Engineer: The target is a WYL domain-containing protein from Bacillus, possibly just one domain of it. The site spans a helix, several strands and nearby loops.

The target sequence is: MDFLLRRSMKENMPVEIIYDKGNEFSKRMINVFEIEQDHVKAFCYTRNQMRTFRTERILAVAPVQIVKNYSLNA

The starting binder, an antibody Fv, is: VH: EVQLVQSGAEVKKPGSSVKVSCKASGGTFSISEISWVRQAPGQGLEWMGGIFPGSGTTNYAQKFQGRVTITADESTSTAYMELSSLRSEDTAVYYCARLDFSPGSDKFNSWGQGTLVTVSS VL: NFMLTQPHSVSESPGKTVTISCTRSSGNIEYKPVYWYQQRPGSAPTTVIYRYSNRPSGVPDRFSGSIDSSSNSASLTISGLKTEDEADYYCQSLDSSLNNWVFGGGTKLTVL

Computed backbone of the complex, before any changes:
């Protein structure tokens, strides 16, 4: 999990996360910009802005499978 | 190829305002940040603020809060920076710069050519 | 809130290697993106390194970026120096607490 977040930050590479919002889970496509001990700051493709994600609420991280036309729903 | 093309040089009087444009071509405007950076003669780079065009979210440097307004028009892929209450110390070259979050390793920061704003009586 | 500190100037002979440092005053630089810009006199800045060590297309591979966690610094290294490398160099990172860009003070590289 930490490896993919660091790779996203270093390579300008999108990743997909499953995020615990407290009362529901959401799937987010993000580009990691900054990593701290308790949070990740990333560009969120769903919101088109920088967002802060608490590390403890990131339940899963996966690489995005890019199929030439950049899928924001992956 | 991502290009940022800025509006031309301006000469302004103290107390007036200036609005500089920055037209982006290439890449996807909505998945980027457009920042404004100025450089006074003989000085370093100074960040003024930026906008995420896809959400309209802006951030301003504390020094310019209240004097700078940054906007974006997605239909024309153009960002604008307006600086009000101009003083002689606002004489500088004003740059726009783009952080591009499009997937791909070659998409990165690019800079406009700069816009000289001269403030004199 | 943090500062990025660069040397004011560096100089070296053609064909040699120079390293320009960029020291972050607080927060761990290893987990923050660092960008490097080259600015020749009278010209707009151009990006030579993005996100630590990545080179845009068209930037020669003699330009490289690195991180030293023990000194909390980033470095731009230029090998095989050419006279055309004479320029000002700026590092930049993001202050996540304020969503601000932070620039280093710039380093004038002279190629003797």
């Amino acid at each position: 999990m930490d490896f993919l977040l660091r790779r996203s930050m270093k390579e300008n590479m999108p990743v997909e996360i499953i995020y615990d919002k407290g009362n529901e889970f959401s799937k987010r496509m993000i580009n990691v910009f900054e990593i701290e001990q308790d949070h990740v700051k990333a560009f969120c493709y769903t919101r088109n802005q920088m967002r802060t994600f608490r590390t403890e609420r990131i339940l899963a991280v996966a690489p995005v499978q890019i199929v030439k036309n950049y899928s924001l729903n992956a | 190829e991502v290009q940022l093309v800025q509006s031309g040089a301006e000469v302004k009087k103290p107390g007036s305002s200036v609005k500089v444009s920055c037209k982006a071509s290439g890449g996807t405007f909505s998945i980027s940040e457009i920042s404004w950076v100025r450089q006074a003669p003989g000085q370093g780079l100074e960040w003024m603020g930026g906008i995420f065009p896809g959400s309209g979210t802006t951030n301003y440097a504390q020094k310019f809060q209240g004097r700078v307004t940054i906007t974006a028009d997605e239909s024309t892929s153009t960002a604008y920076m307006e600086l009000s209450s101009l003083r002689s110390e606002d004489t500088a070259v004003y740059y726009c710069a783009r952080l591009d979050f499009s997937p791909g390793s070659d998409k990165f920061n690019s800079w406009g050519q700069g816009t000289l704003v001269t403030v004199s009586s | 809130n943090f500062m990025l500190t660069q040397p004011h100037s560096v100089s070296e002979s053609p064909g040699k290697t120079v390293t320009i440092s960029c020291t972050r005053s607080s927060g761990n630089i290893e987990y923050k993106p660092v960008y490097w810009y080259q600015q020749r006199p009278g010209s707009a800045p151009t990006t030579v390194i993005y996100r630590y060590s990545n080179r845009p297309s068209g930037v020669p591979d003699r330009f490289s970026g690195s991180i030293d966690s023990s000194s909390n610094s980033a470095s731009l290294t230029i090998s095989g120096l050419k006279t055309e490398d004479e320029a000002d160099y700026y590092c930049q990172s993001l202050d996540s607490s304020l969503n601000n860009w932070v620039f280093g003070g710039g380093t004038k590289l002279t190629v003797l």

Analyst: Every structure and outcome here is computed rather than measured. Numbering is sequential along each chain, and binder residues are marked heavy or light. Each trial is compared with the parent sequence, the best design so far.

Engineer: What would you expect leucine in place of light Arg51 to do to binding?

Analyst: Probably weaken it, the prediction says. In CDR-L2, the arginine hydrogen-bonds to target Asn12 and Asn31 and to the backbone of Ser8, Met9 and Val32. Leucine's side chain cannot make such bonds, which may be why this variant has no reliable pose.

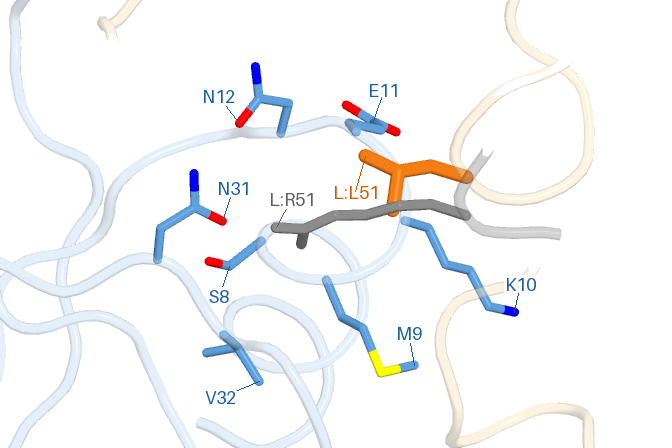
Leucine (orange) replaces light Arg51 (gray) near target Ser8, Met9, Asn12, Asn31 and Val32 (blue). Each close-up shows one of several predicted models, with close polar atoms joined by dashes; a bond that most other predictions lack is treated as absent in the text.

Engineer: Would methionine in place of heavy Pro103 make the binder better?

Analyst: Probably not; predicted binding looks unchanged. This CDR-H3 proline rests against target Pro14. Methionine keeps that contact and reaches target Met29, while light Trp101 meets target Phe33, all without evident benefit.

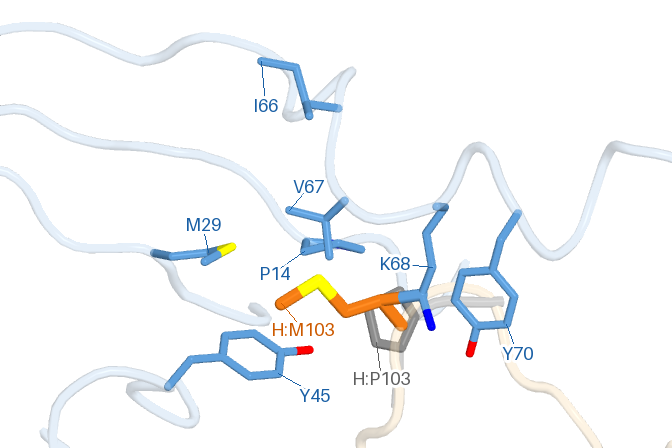
Methionine replaces heavy Pro103 near target Pro14 and Met29.

Engineer: Suppose leucine were introduced in place of heavy Ser55. What would happen?

Analyst: Binding is expected to weaken. The CDR-H2 serine hydrogen-bonds to the backbone of target Asn48 and touches Gln49. The variant cannot be placed with confidence, so either the lost hydroxyl or the added bulk could be responsible.

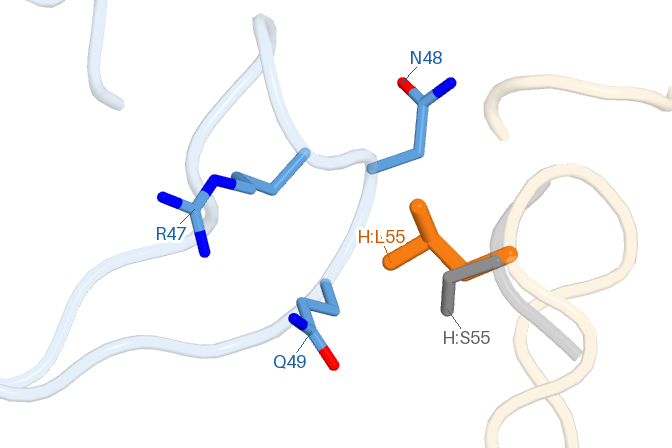
Leucine in place of heavy Ser55 is laid onto the parent's pose near target Arg47, Asn48 and Gln49.

Engineer: What should isoleucine in place of heavy Phe101 do to binding, if anything?

Analyst: Weaken it, by the prediction. This CDR-H3 ring lies among target Asn31, Phe33, Phe43, Tyr45 and Met50, and its backbone hydrogen-bonds to Tyr45. Isoleucine yields no dependable pose, suggesting that a smaller, branched hydrophobe fits this aromatic patch poorly.

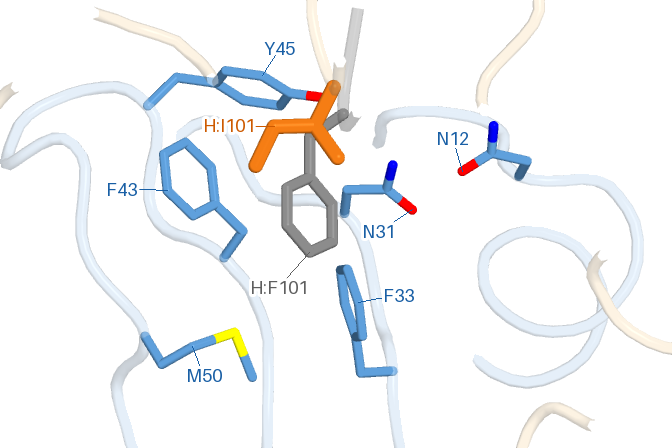
Isoleucine replaces heavy Phe101 among target Phe33, Phe43, Tyr45 and Met50.

Engineer: Would tryptophan in place of heavy Leu99 improve the binder?

Analyst: Probably not; the computed result is about the same. Leucine, in CDR-H3, touches target Phe33, whereas tryptophan finds no consistent contact. That particular contact seems dispensable.

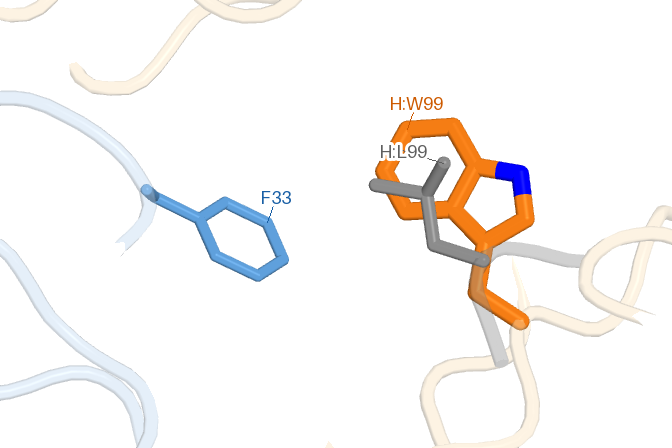
Tryptophan replaces heavy Leu99 near target Phe33.

Engineer: Suppose we had threonine in place of heavy Ser105. How would binding respond?

Analyst: Little change is predicted. The CDR-H3 serine only grazes target Glu11, and threonine makes no lasting contact, so little seems at stake here. Light Trp101 again picks up target Phe33.

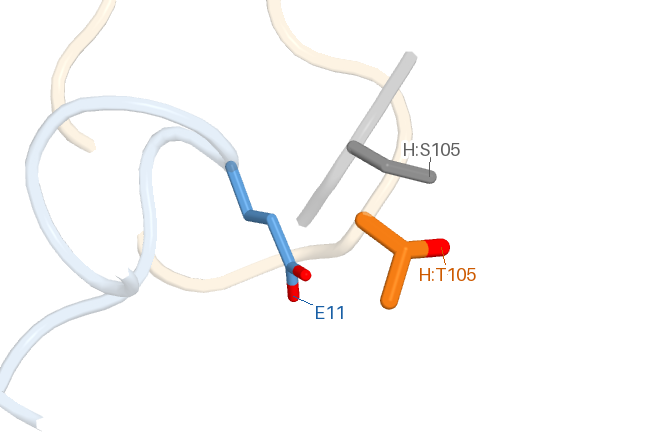
Threonine replaces heavy Ser105 near target Glu11.

Engineer: What effect would you expect from isoleucine in place of light Leu94?

Analyst: Probably none on modelled binding. Both isomers lean on target Phe33 from CDR-L3, apparently doing the same nonpolar job. Light Tyr31 also gains a contact with target Lys10, to no clear advantage.

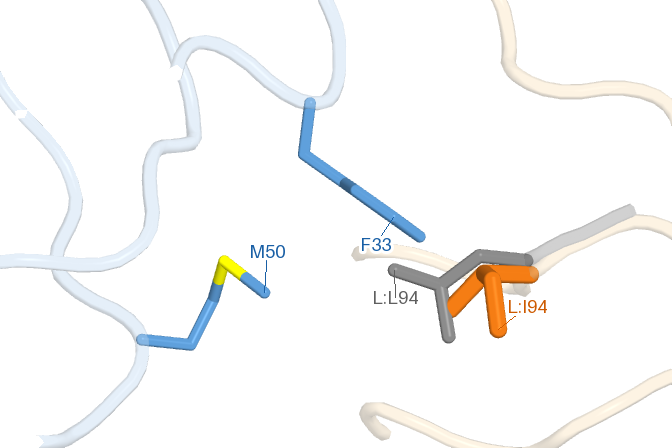
Isoleucine replaces light Leu94 near target Phe33 and Met50.

Engineer: Would arginine in place of light Pro33 make a better binder?

Analyst: Probably not; it looks level in the prediction. Both residues sit against target Phe33 from CDR-L1. Arginine adds hydrogen bonds to target Asn31 and the Val32 backbone, and some packing appears elsewhere. However, light Arg51 loses its bonds to target Asn31 and the Met9 backbone, and light Tyr31 loses its backbone bond with target Ile35. The gains and losses may cancel.

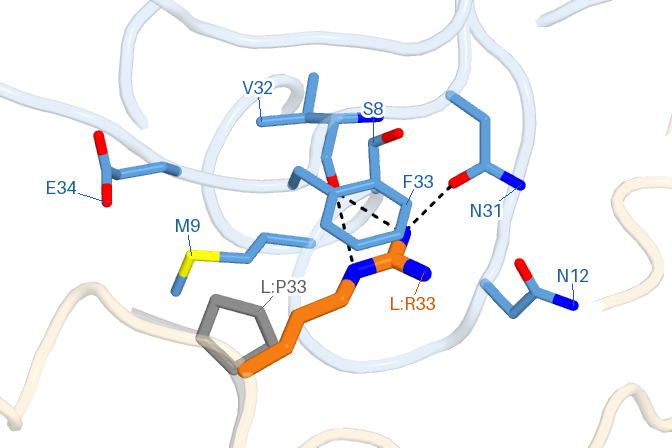
Arginine replaces light Pro33 near target Asn31, Val32 and Phe33.

Engineer: Suppose the swap were asparagine in place of light Lys32. What then?

Analyst: Predicted binding weakens sharply. This CDR-L1 lysine lies along target Glu34 and forms a salt bridge with Glu36. With the shorter, neutral asparagine, no trustworthy pose emerges. The acidic pair appears to want a positive charge with some reach.

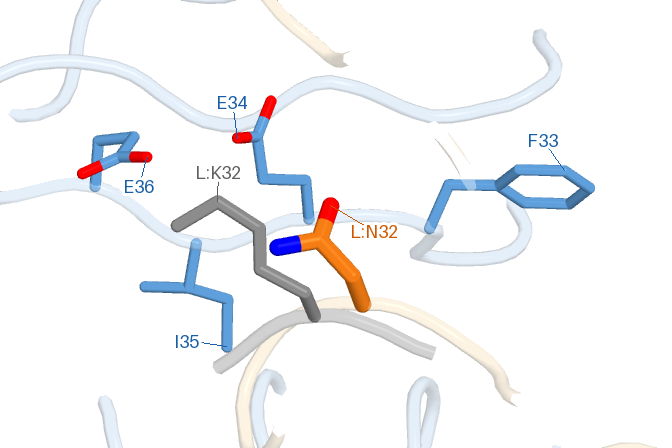
Asparagine replaces light Lys32 near target Glu34 and Glu36.

Engineer: What would glycine in place of heavy Phe101 do to binding?

Analyst: It is expected to weaken it greatly, and the pose becomes uncertain. Glycine removes the whole side chain from the patch around target Phe33, Phe43 and Tyr45, and may loosen the loop. That would explain a heavier loss than with isoleucine.

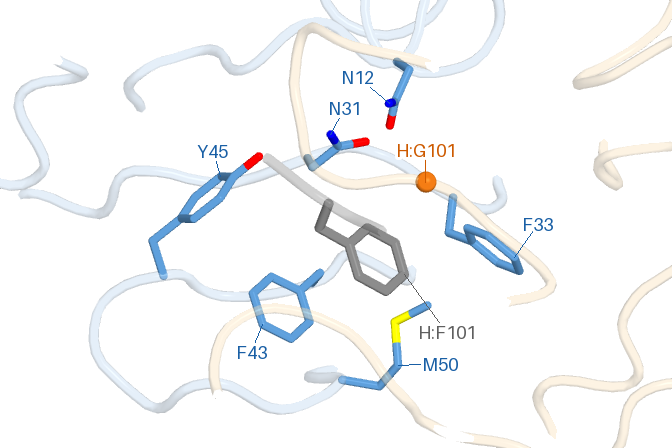
Glycine in place of heavy Phe101 is laid onto the parent's pose near target Phe33, Phe43 and Tyr45.

Engineer: Would valine in place of light Pro33 make the binder better?

Analyst: Probably, yes, and by a large predicted margin. Valine keeps the packing against target Phe33 and adds a backbone-to-backbone hydrogen bond with it. Proline has no amide hydrogen to donate. Arginine has one but does not form this bond, so valine's compact, strand-favoring shape plausibly matters too.

Elsewhere, light Glu30 gains a salt bridge with target Arg6, and light Trp101 meets target Phe33. Light Tyr31 loses its hydrogen bond to target Arg6, and heavy Phe101 leaves target Asn31. This swap enters the parent sequence.

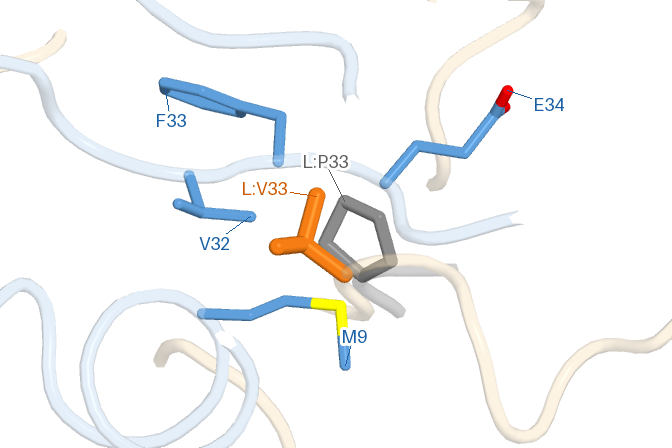
Valine replaces light Pro33 near target Val32, Phe33 and Glu34.

Engineer: Suppose methionine stood in place of heavy Phe52. What would happen to binding?

Analyst: Hardly any change is computed. Either CDR-H2 side chain covers target Phe43, Gln49 and Met50, so nonpolar bulk seems sufficient without a ring. Meanwhile, target Arg6 trades its bridge with light Glu30 for a hydrogen bond with light Tyr31.

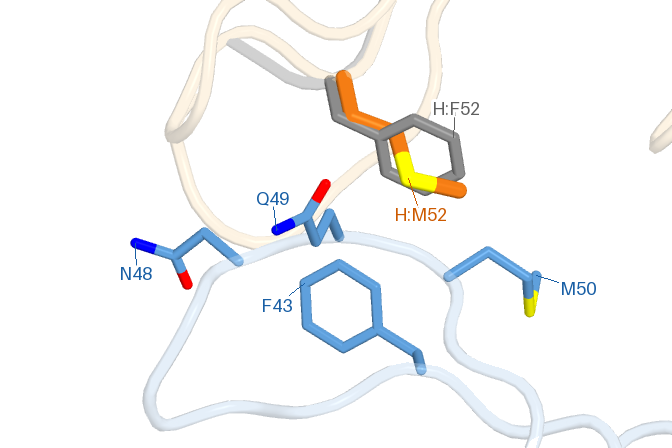
Methionine replaces heavy Phe52 near target Phe43, Gln49 and Met50.

Engineer: What do you expect asparagine in place of light Tyr31 to do to binding?

Analyst: Probably strengthen it, according to the prediction. The CDR-L1 tyrosine rests on target Arg6 and shares a backbone hydrogen bond with Ile35. Asparagine keeps that bond, hydrogen-bonds to target Arg6 and Glu36, and nestles against Ile35 and Glu36. Light Lys32 gains a salt bridge with target Glu34, while light Glu30 loses its bridge with target Arg6. A small polar group seems to suit this charged spot better. The parent sequence now carries this swap alongside light Val33.

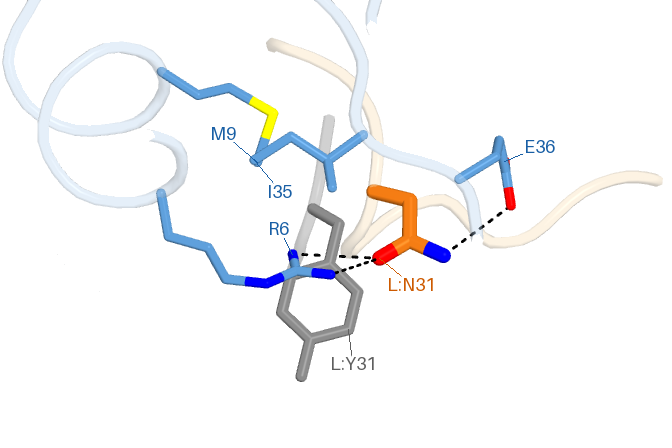
Asparagine replaces light Tyr31 near target Arg6, Ile35 and Glu36.

Engineer: Would valine in place of heavy Thr57 be an improvement?

Analyst: Probably not; modelled binding stays about level. The CDR-H2 threonine hydrogen-bonds to target Gln49, and the similarly shaped valine simply lies against it. The hydroxyl appears optional.

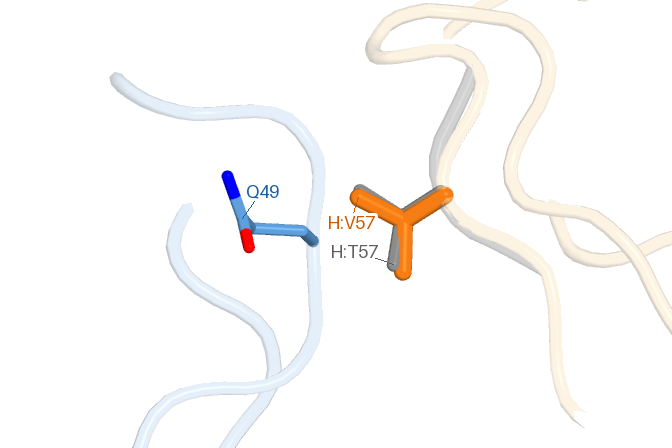
Valine replaces heavy Thr57 beside target Gln49.

Engineer: Suppose aspartate were put in place of light Tyr52. How would binding fare?

Analyst: Much the same, as predicted. The CDR-L2 tyrosine contacts target Met9 and Lys10. Aspartate stays against Lys10 and forms a salt bridge with it, while light Val33 takes up target Met9. Charge pairing may offset the lost ring. The parent sequence stays as it is.

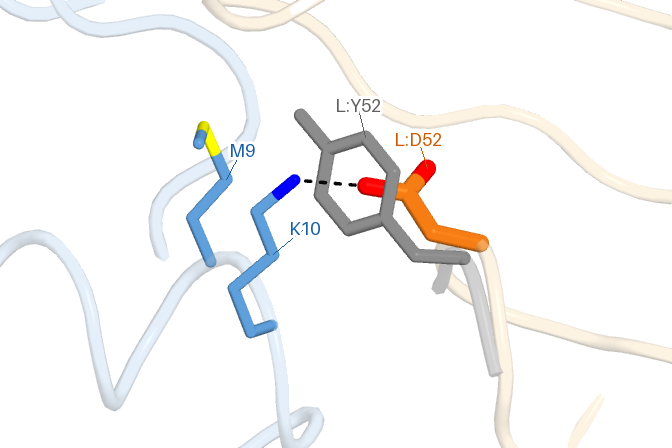
Aspartate replaces light Tyr52 near target Met9 and Lys10.

Engineer: Which variant ranks highest overall?

Analyst: The one with valine in place of light Pro33 and asparagine in place of light Tyr31. It is predicted to bind far better than the start, with a confidently modelled interface.

Its sequence is: VH: EVQLVQSGAEVKKPGSSVKVSCKASGGTFSISEISWVRQAPGQGLEWMGGIFPGSGTTNYAQKFQGRVTITADESTSTAYMELSSLRSEDTAVYYCARLDFSPGSDKFNSWGQGTLVTVSS VL: NFMLTQPHSVSESPGKTVTISCTRSSGNIENKVVYWYQQRPGSAPTTVIYRYSNRPSGVPDRFSGSIDSSSNSASLTISGLKTEDEADYYCQSLDSSLNNWVFGGGTKLTVL

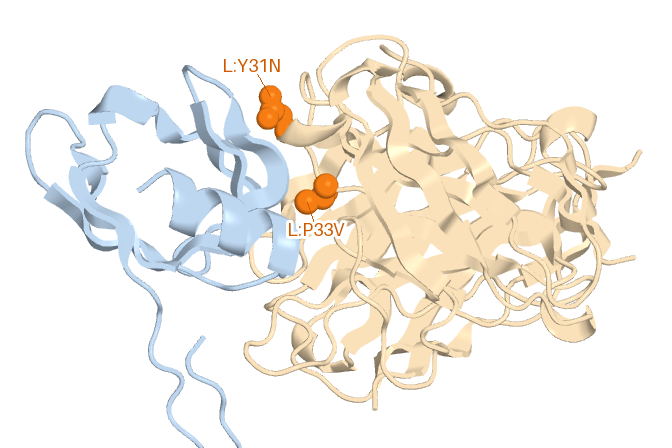
The final complex shows the target in pale blue and the binder in pale orange, with the light Asn31 and Val33 side chains as orange spheres.

Engineer: What does this target want from a binder?

Analyst: The predictions favor a CDR-L1 that pairs its backbone with the target strand at Phe33 and Ile35, using small, polar light Asn31, positive light Lys32 and compact, branched light Val33. They also favor light Arg51 bonding to the target's backbone, aromatic heavy Phe101 among the target's rings, and small, hydroxyl-bearing heavy Ser55 beside target Asn48.

Heavy positions 52, 57, 99, 103 and 105 and light positions 52 and 94 tolerate the swaps tried, without clear gain. The predictions argue against leucine at light 51 or heavy 55, and most strongly against a short, neutral residue at light 32 or stripping away the side chain at heavy 101.